# Side-chain preferences of a minibinder against a Knr4/Smi1-like protein

The starting design is a 67-residue minibinder that lays two helices against a Knr4/Smi1-like domain-containing protein from Asticcacaulis sp. AC402. All structures and binding effects described here are computed; no design has been made or tested.

Target: MDLLWAYEQAPPSGRGLAAVGALESRYRIQLPDDFRAYLLEAAPDKDWWHDQYYFVLWAPERIKSISDECGEPKPEEPLNPQIDNDRYLVFADFLDWCGYAYAICCSEGPDRGKVAMIGTRPHRLVAVSLASFFKLMTEDSMRLHSPGGDHYTDIT

Starting design: SKERIKEIHKEIQELIKDLRGIQNALRAYGKEIGETDPIEVIVDEVQDAYVEVIFEKKERIKELRAQ

Folding the sequences together gives this model.
Amino acid sequence: MDLLWAYEQAPPSGRGLAAVGALESRYRIQLPDDFRAYLLEAAPDKDWWHDQYYFVLWAPERIKSISDECGEPKPEEPLNPQIDNDRYLVFADFLDWCGYAYAICCSEGPDRGKVAMIGTRPHRLVAVSLASFFKLMTEDSMRLHSPGGDHYTDIT
Amino acid sequence: SKERIKEIHKEIQELIKDLRGIQNALRAYGKEIGETDPIEVIVDEVQDAYVEVIFEKKERIKELRAQ
Repeated sequence: MDLLWAYEQAPPSGRGLAAVGALESRYRIQLPDDFRAYLLEAAPDKDWWHDQYYFVLWAPERIKSISDECGEPKPEEPLNPQIDNDRYLVFADFLDWCGYAYAICCSEGPDRGKVAMIGTRPHRLVAVSLASFFKLMTEDSMRLHSPGGDHYTDIT
Repeated sequence: SKERIKEIHKEIQELIKDLRGIQNALRAYGKEIGETDPIEVIVDEVQDAYVEVIFEKKERIKELRAQ
């Protein structure tokens, strides 16, 4: 079943608009256009489990930065300097966070709109866009998994 | 067979429940003894083992659906 079909035609719910406003104010950012559209048109009202592959799409009110979700990285923790934990917003996970999670880059610059996988050491980029991420998710692609997908090079 | 696919989904759901229970217990223990970083290494290892088994079961479902 294709998740993109489930979300493409939903009218704005008011909850999505409030969530966009809250996120942009809280983090002093402008959301990527595709992520803004996702929140306005397709994001679920409550956490939504993919019943075949066990990915979870977060309700908009749960969405927050990697820093707010995970706290400050420890000094000895390996870091990916490409991924700014304050500017990536976590919006999905695998196994209700028993596995790993996924965050979209809201920074200006060449990585804007890319999706990172967090909960690996270090975090790594897995998709060039939200649409690419949803395609990978609906295919249950190894690129979205660890350790099985850890050999893939980061997206540029 | 549909019956086998349904059984595999139940097995995956039980594995997720077991993993969460183990993660919660390990983290509670680490907090109690003040050794959170070494415990998180163990949590990562347990997570990896469970994720591998769950992935194998998801692959089995894909194979059964292709028959």

On helix 1, the binder's His9, Ile12 and Ile16 meet the target's Tyr54, while Leu19, Arg20 and Gln23 gather around target Cys98. Helix 2 runs from the target's Lys74 and Arg121, past Phe94 and His145, to Asp140 and Gln52. Each step makes one or more swaps in the working design, the best so far, and is compared with it.

## The Cys98 and Asp140 loops

The first step combines Arg20Lys, Asn24Lys, Gln47Arg and Lys58Leu, and gives a better predicted binder. Lys20 keeps the salt bridge to target Asp96 but loses a backbone hydrogen bond, and position 24 still has no steady contact. Arg47 retains the bond to the target's Gly99 backbone and adds bonds to Gly119 and Tyr100. Leu58 trades target Tyr53 and a salt bridge with Asp140 for contact with Tyr54. The reach of arginine and the nonpolar surface of leucine may both help, but no swap is isolated. All four carry forward.

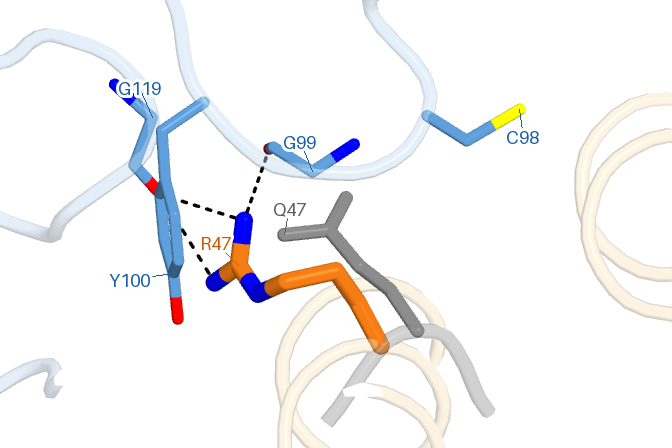
Gln47Arg beside target Cys98, Gly99, Tyr100 and Gly119, with the old side chain gray, the new one orange and the target's residues blue. Throughout, dashed lines are the polar contacts of just the one model drawn; the text goes by what most predictions agree on, which may be fewer bonds.

Glu59Gln, on helix 2, is expected to enhance affinity. The glutamate lies near the like-charged target Asp140, which the neutral glutamine only grazes. Relief of repulsion is the likely benefit, even though binder Lys62 loses some contact with Asp140. Gln59 joins the working design.

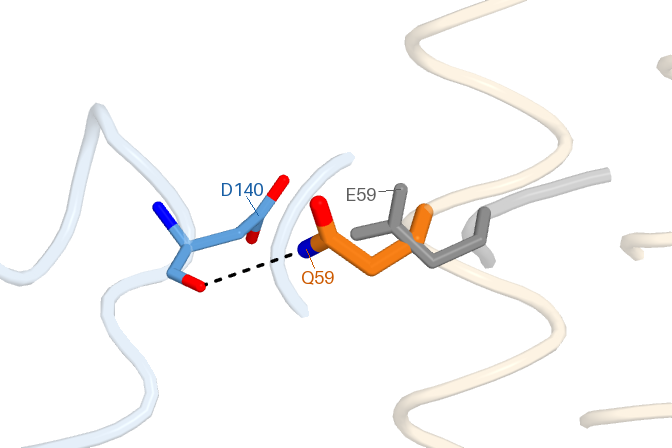
Glu59Gln near target Asp140.

With Leu19Tyr, on helix 1, predicted affinity is much lower. Both side chains touch target Cys98, but the binder's Gln23 now loses its contact and backbone hydrogen bond there, and Arg47 loses its packing against target Tyr100. The ring probably crowds its neighbors, which a regained bond from Lys20 to the Asp96 backbone does not offset. Leucine stays.

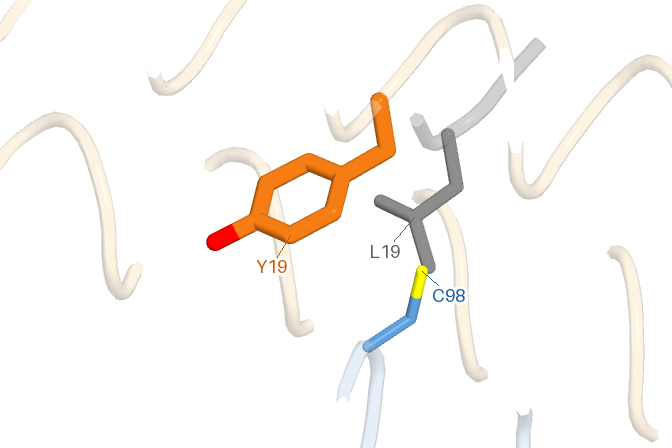
Leu19Tyr against target Cys98.

## The Lys74 loop and the margin of helix 1

Asp37Tyr is computed to be favorable. The aspartate on helix 2 touches only target Lys74, whereas the tyrosine also lies against Glu76, Glu77 and Arg121. A broad, uncharged ring plausibly suits the long side chains of this mixed-charge patch. The swap is kept.

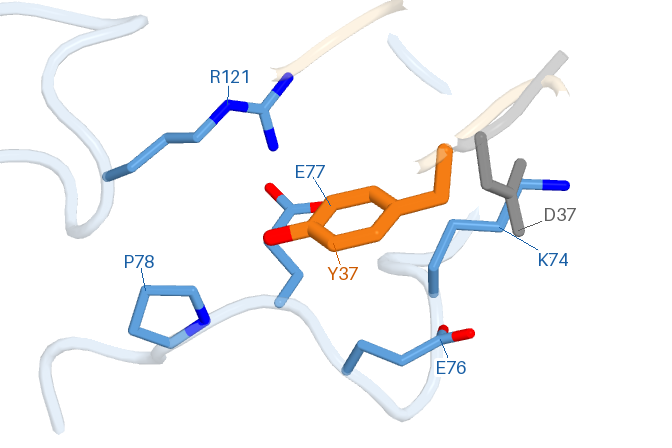
Asp37Tyr among target Lys74, Glu76, Glu77, Pro78 and Arg121.

Asp18Ser leaves predicted affinity essentially unchanged. Neither residue has a steady contact with the target from this position on helix 1, and the working design retains Asp18.

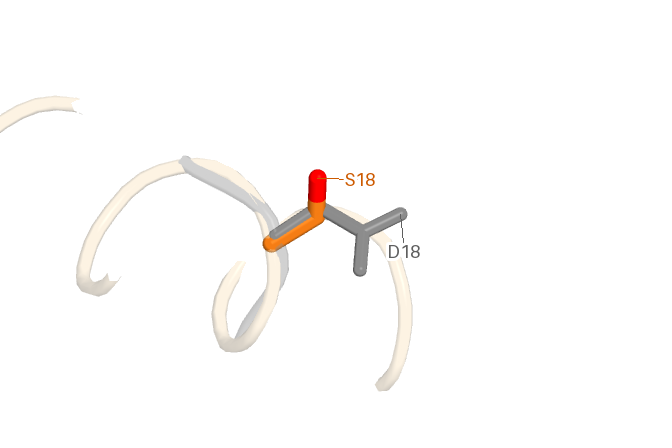
Asp18Ser, with no target residue close enough to be drawn.

## Tyr54 and the middle of the interface

Together, Ile12Tyr, Arg47Ile, Phe55Tyr and Gln59Met make a far poorer predicted binder. The variant cannot be placed reliably on the target, so its contacts are unknown. Beforehand, Ile12 rests on target Tyr54, Arg47 spans Cys98 to Tyr100 and bonds to Gly119, Phe55 meets Asp140, Met142 and His145, and Gln59 brushes Asp140. Isoleucine cannot supply arginine's side-chain hydrogen bonds, and the tyrosines add bulk, but blame cannot be assigned. None is kept.

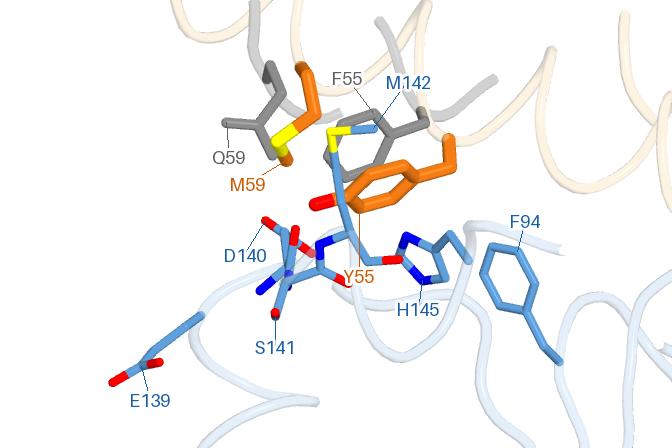
Phe55Tyr and Gln59Met, laid onto the earlier pose, near target Phe94, Asp140, Met142 and His145.

Leu19Phe is expected to reduce affinity sharply. The ring still touches target Cys98, and new polar contacts appear elsewhere, including a salt bridge from binder Glu40 to target Arg121. However, binder Lys20 loses its contact with Cys98, and Gln23 again loses its bond to that backbone. Since phenylalanine fares like tyrosine, the likely problem is aromatic bulk rather than the hydroxyl. Leu19 remains.

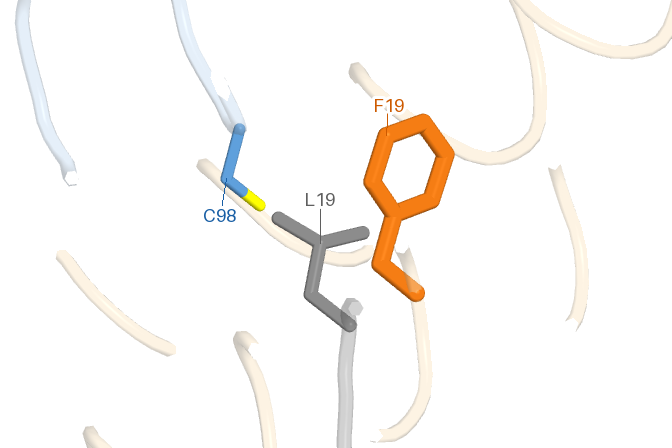
Leu19Phe beside target Cys98.

The pair Lys20Asn and Tyr37Asp is computed to be strongly unfavorable. Asn20 touches target Cys98 but, being short and neutral, forfeits the salt bridge to Asp96. Asp37 only skims target Lys74 and Pro75, giving up the tyrosine's broad contact. That reversal undoes an earlier gain, so the cost of Asn20 alone is uncertain. Both are discarded.

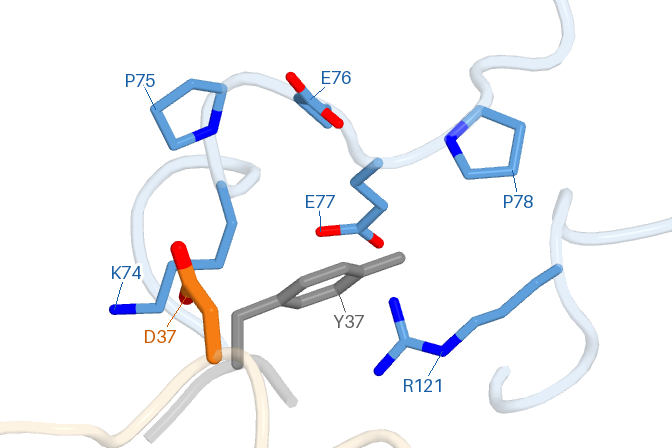
Tyr37Asp near target Lys74, Pro75, Glu76, Glu77 and Arg121.

Predicted affinity is far lower with Ile12Glu, and no dependable bound arrangement emerges. The isoleucine offers a nonpolar surface to target Tyr54, where a carboxylate would probably be costly to shield from water. With the earlier tyrosine variant, this suggests a preference for an aliphatic residue, and Ile12 is retained.

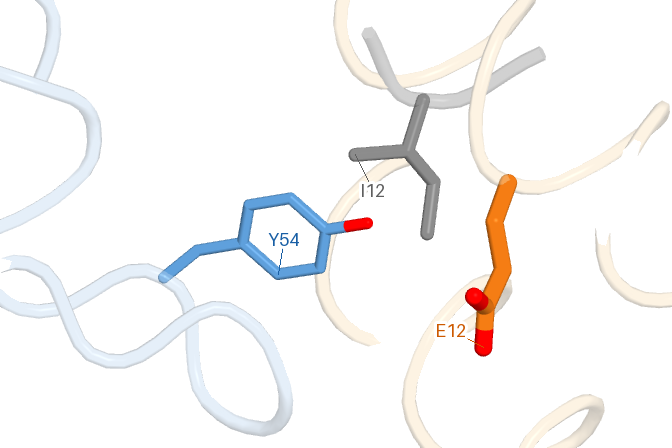
Ile12Glu, laid onto the earlier pose, beside target Tyr54.

## Around His145 and Phe94

Ala25Gly with Phe55Asp yields a better predicted binder. Position 25 has no steady target contact before or after. Asp55 keeps the phenylalanine's contact with target Met142, drops that with Asp140, and replaces packing against His145 with a hydrogen bond. Binder Val51 shifts from His145 to Pro147, while Lys62 and Arg65 gain bonds to the target's Asp140 backbone and Tyr53, respectively. Position 55 is the likelier source of the gain, though it is not tested alone. Both swaps enter the working design.

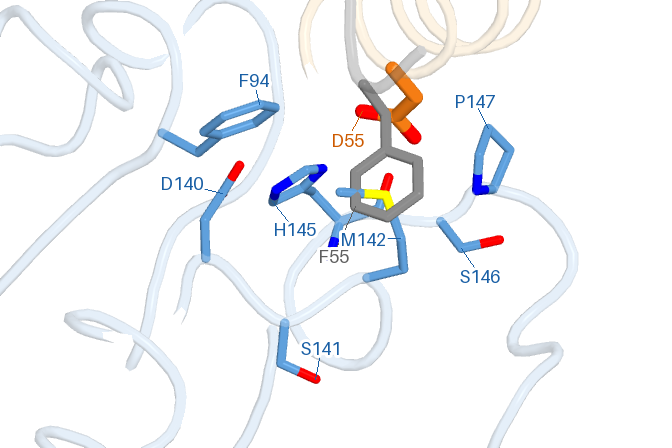
Phe55Asp near target Phe94, Asp140, Met142, His145 and Pro147.

Combining His9Glu, Asp44Gln, Asp48Glu and Asp55Leu is expected to reduce affinity greatly. Glu9 loses the histidine's hydrogen bonds to target Gln52 and Tyr54. Gln44 exchanges a salt bridge with target Arg121 for a hydrogen bond and packing. The longer Glu48 scarcely reaches Tyr100, losing both the bond to it and contact with Pro147. Leu55 touches Met142 and His145 but cannot bond to the histidine. These polar losses may add up, and all four swaps are dropped.

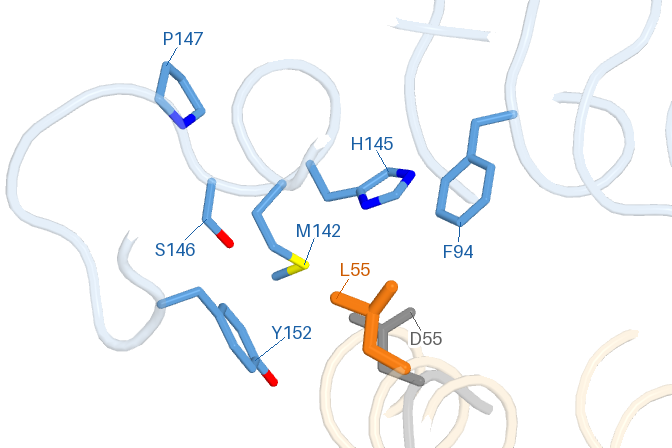
Asp55Leu near target Phe94, Met142, His145 and Pro147.

Val51Phe, on helix 2, produces a much poorer predicted binder. The valine nestles among target Phe94, Tyr100 and Pro147, whereas the phenylalanine keeps Phe94, picks up Leu95 and leaves the other two. The recess appears too small for a ring, so Val51 stays.

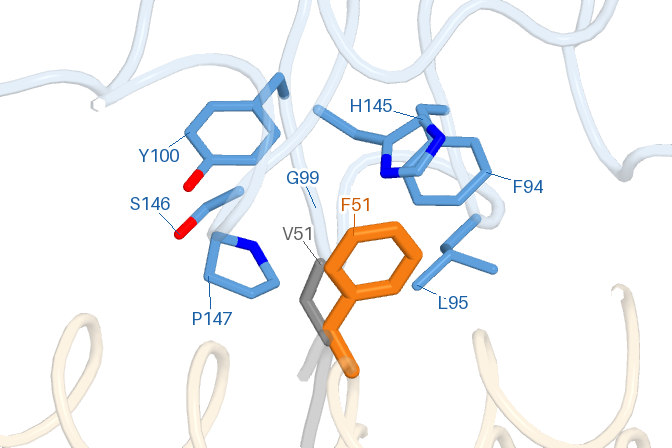
Val51Phe among target Phe94, Leu95, Tyr100 and Pro147.

For Asp44Gln with Asp55Ser, predicted affinity is lower. Gln44 touches target Arg121 without a salt bridge, while Ser55 preserves the Met142 contact and the His145 hydrogen bond. The lost charge pair is a plausible cause, but binder Val51 also moves off target Pro147 and Arg65 loses its bond to Tyr53, so serine may contribute. Both aspartates remain.

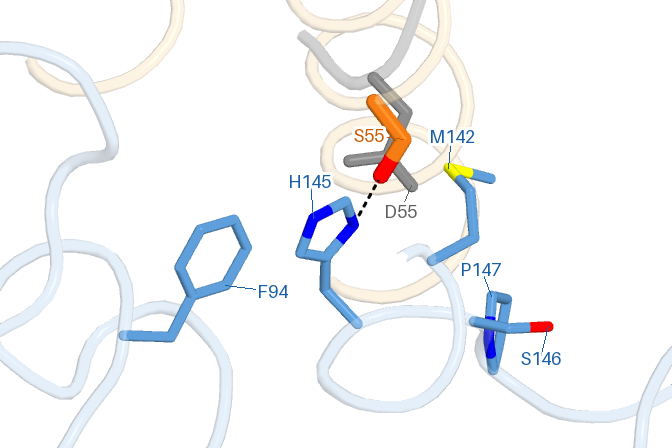
Asp55Ser near target Phe94, Met142, His145 and Pro147.

## Helix 1 and the Tyr100 edge

His9Asp with Leu19Val is computed to be unfavorable. Like glutamate before it, Asp9 hardly meets target Tyr54 and loses the bonds to it and Gln52; binder Arg65 also lets go of Gln52 and Tyr53. Val19 still touches target Cys98. The contacts point toward position 9, although the smaller valine may carry its own cost. Neither is adopted.

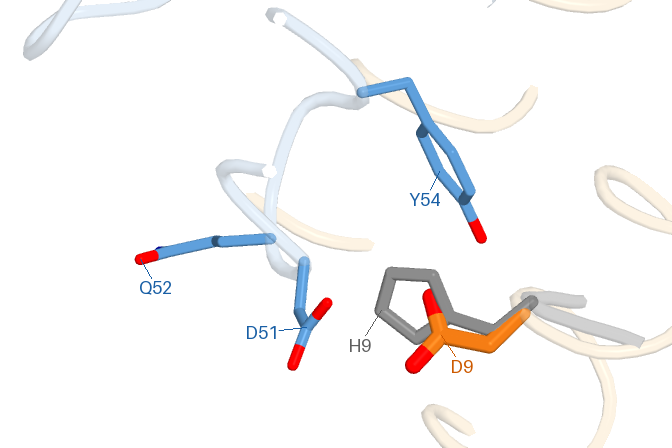
His9Asp near target Asp51, Gln52 and Tyr54.

Asp48Arg is expected to lower affinity substantially, and leaves the binder's placement uncertain. The aspartate bonds to target Tyr100 and rests against Pro147. Arginine reverses the charge and adds length; because the variant with Glu48 also loses these contacts, a short side chain may matter here. Asp48 is retained.

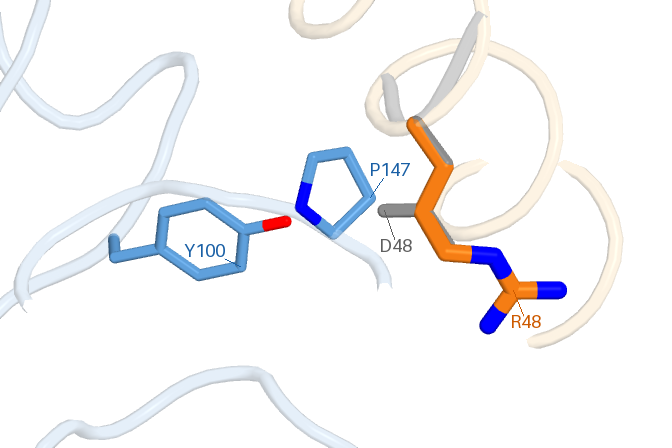
Asp48Arg, laid onto the earlier pose, near target Tyr100 and Pro147.

Glu14Ala makes no appreciable difference to predicted affinity. Neither side chain holds a steady contact with the target from this helix 1 position, and the working design keeps Glu14.

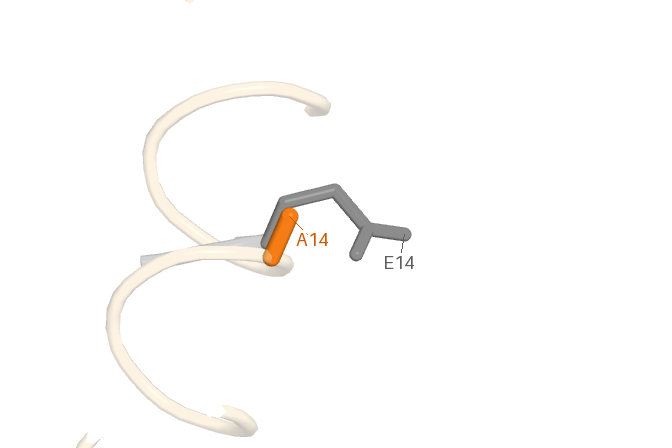
Glu14Ala, with no target residue near enough to be shown.

## What the target asks of a binder

The best design carries Arg20Lys, Asn24Lys, Ala25Gly, Asp37Tyr, Gln47Arg, Phe55Asp, Lys58Leu and Glu59Gln. It is a far better predicted binder than the start, and its interface is modelled with confidence.

Final design: SKERIKEIHKEIQELIKDLKGIQKGLRAYGKEIGETYPIEVIVDEVRDAYVEVIDEKLQRIKELRAQ

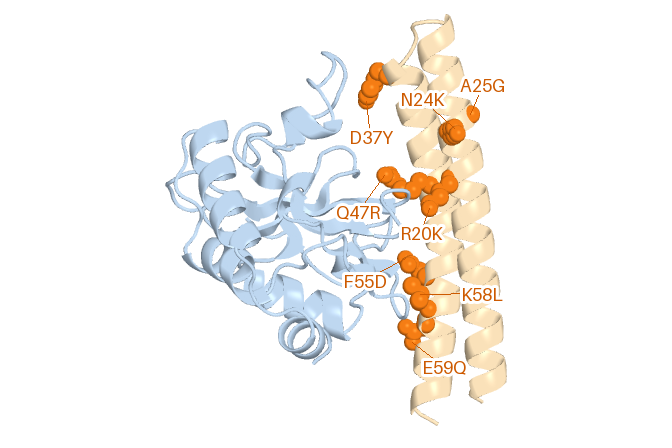
The final complex, with the target pale blue, the binder pale orange and side chains that differ from the start as orange spheres.

The predictions favor aliphatic residues at the center of the interface: binder Ile12, Ile16 and Leu58 against target Tyr54, Leu19 against Cys98, and Val51 among Phe94, Tyr100 and Pro147. They favor tyrosine at binder position 37, across the charged Lys74 loop, and neutral glutamine at 59, near target Asp140.

Around these, the favored design uses well-matched polar groups, though most are tested only in combination. Binder His9 bonds to target Gln52 and Tyr54, Lys20 pairs with Asp96, Asp44 pairs with Arg121, and Arg47 reaches the Gly119 backbone. Short aspartates at 48 and 55 bond to target Tyr100 and His145. Binder Gln23, Lys62 and Arg65 add hydrogen bonds but are never varied.

The predictions argue against aromatic rings at binder positions 19 and 51, arginine at 48, and acidic residues at 12, 59 and probably 9. Positions 14 and 18, which lie outside the interface, appear indifferent to the swaps tried.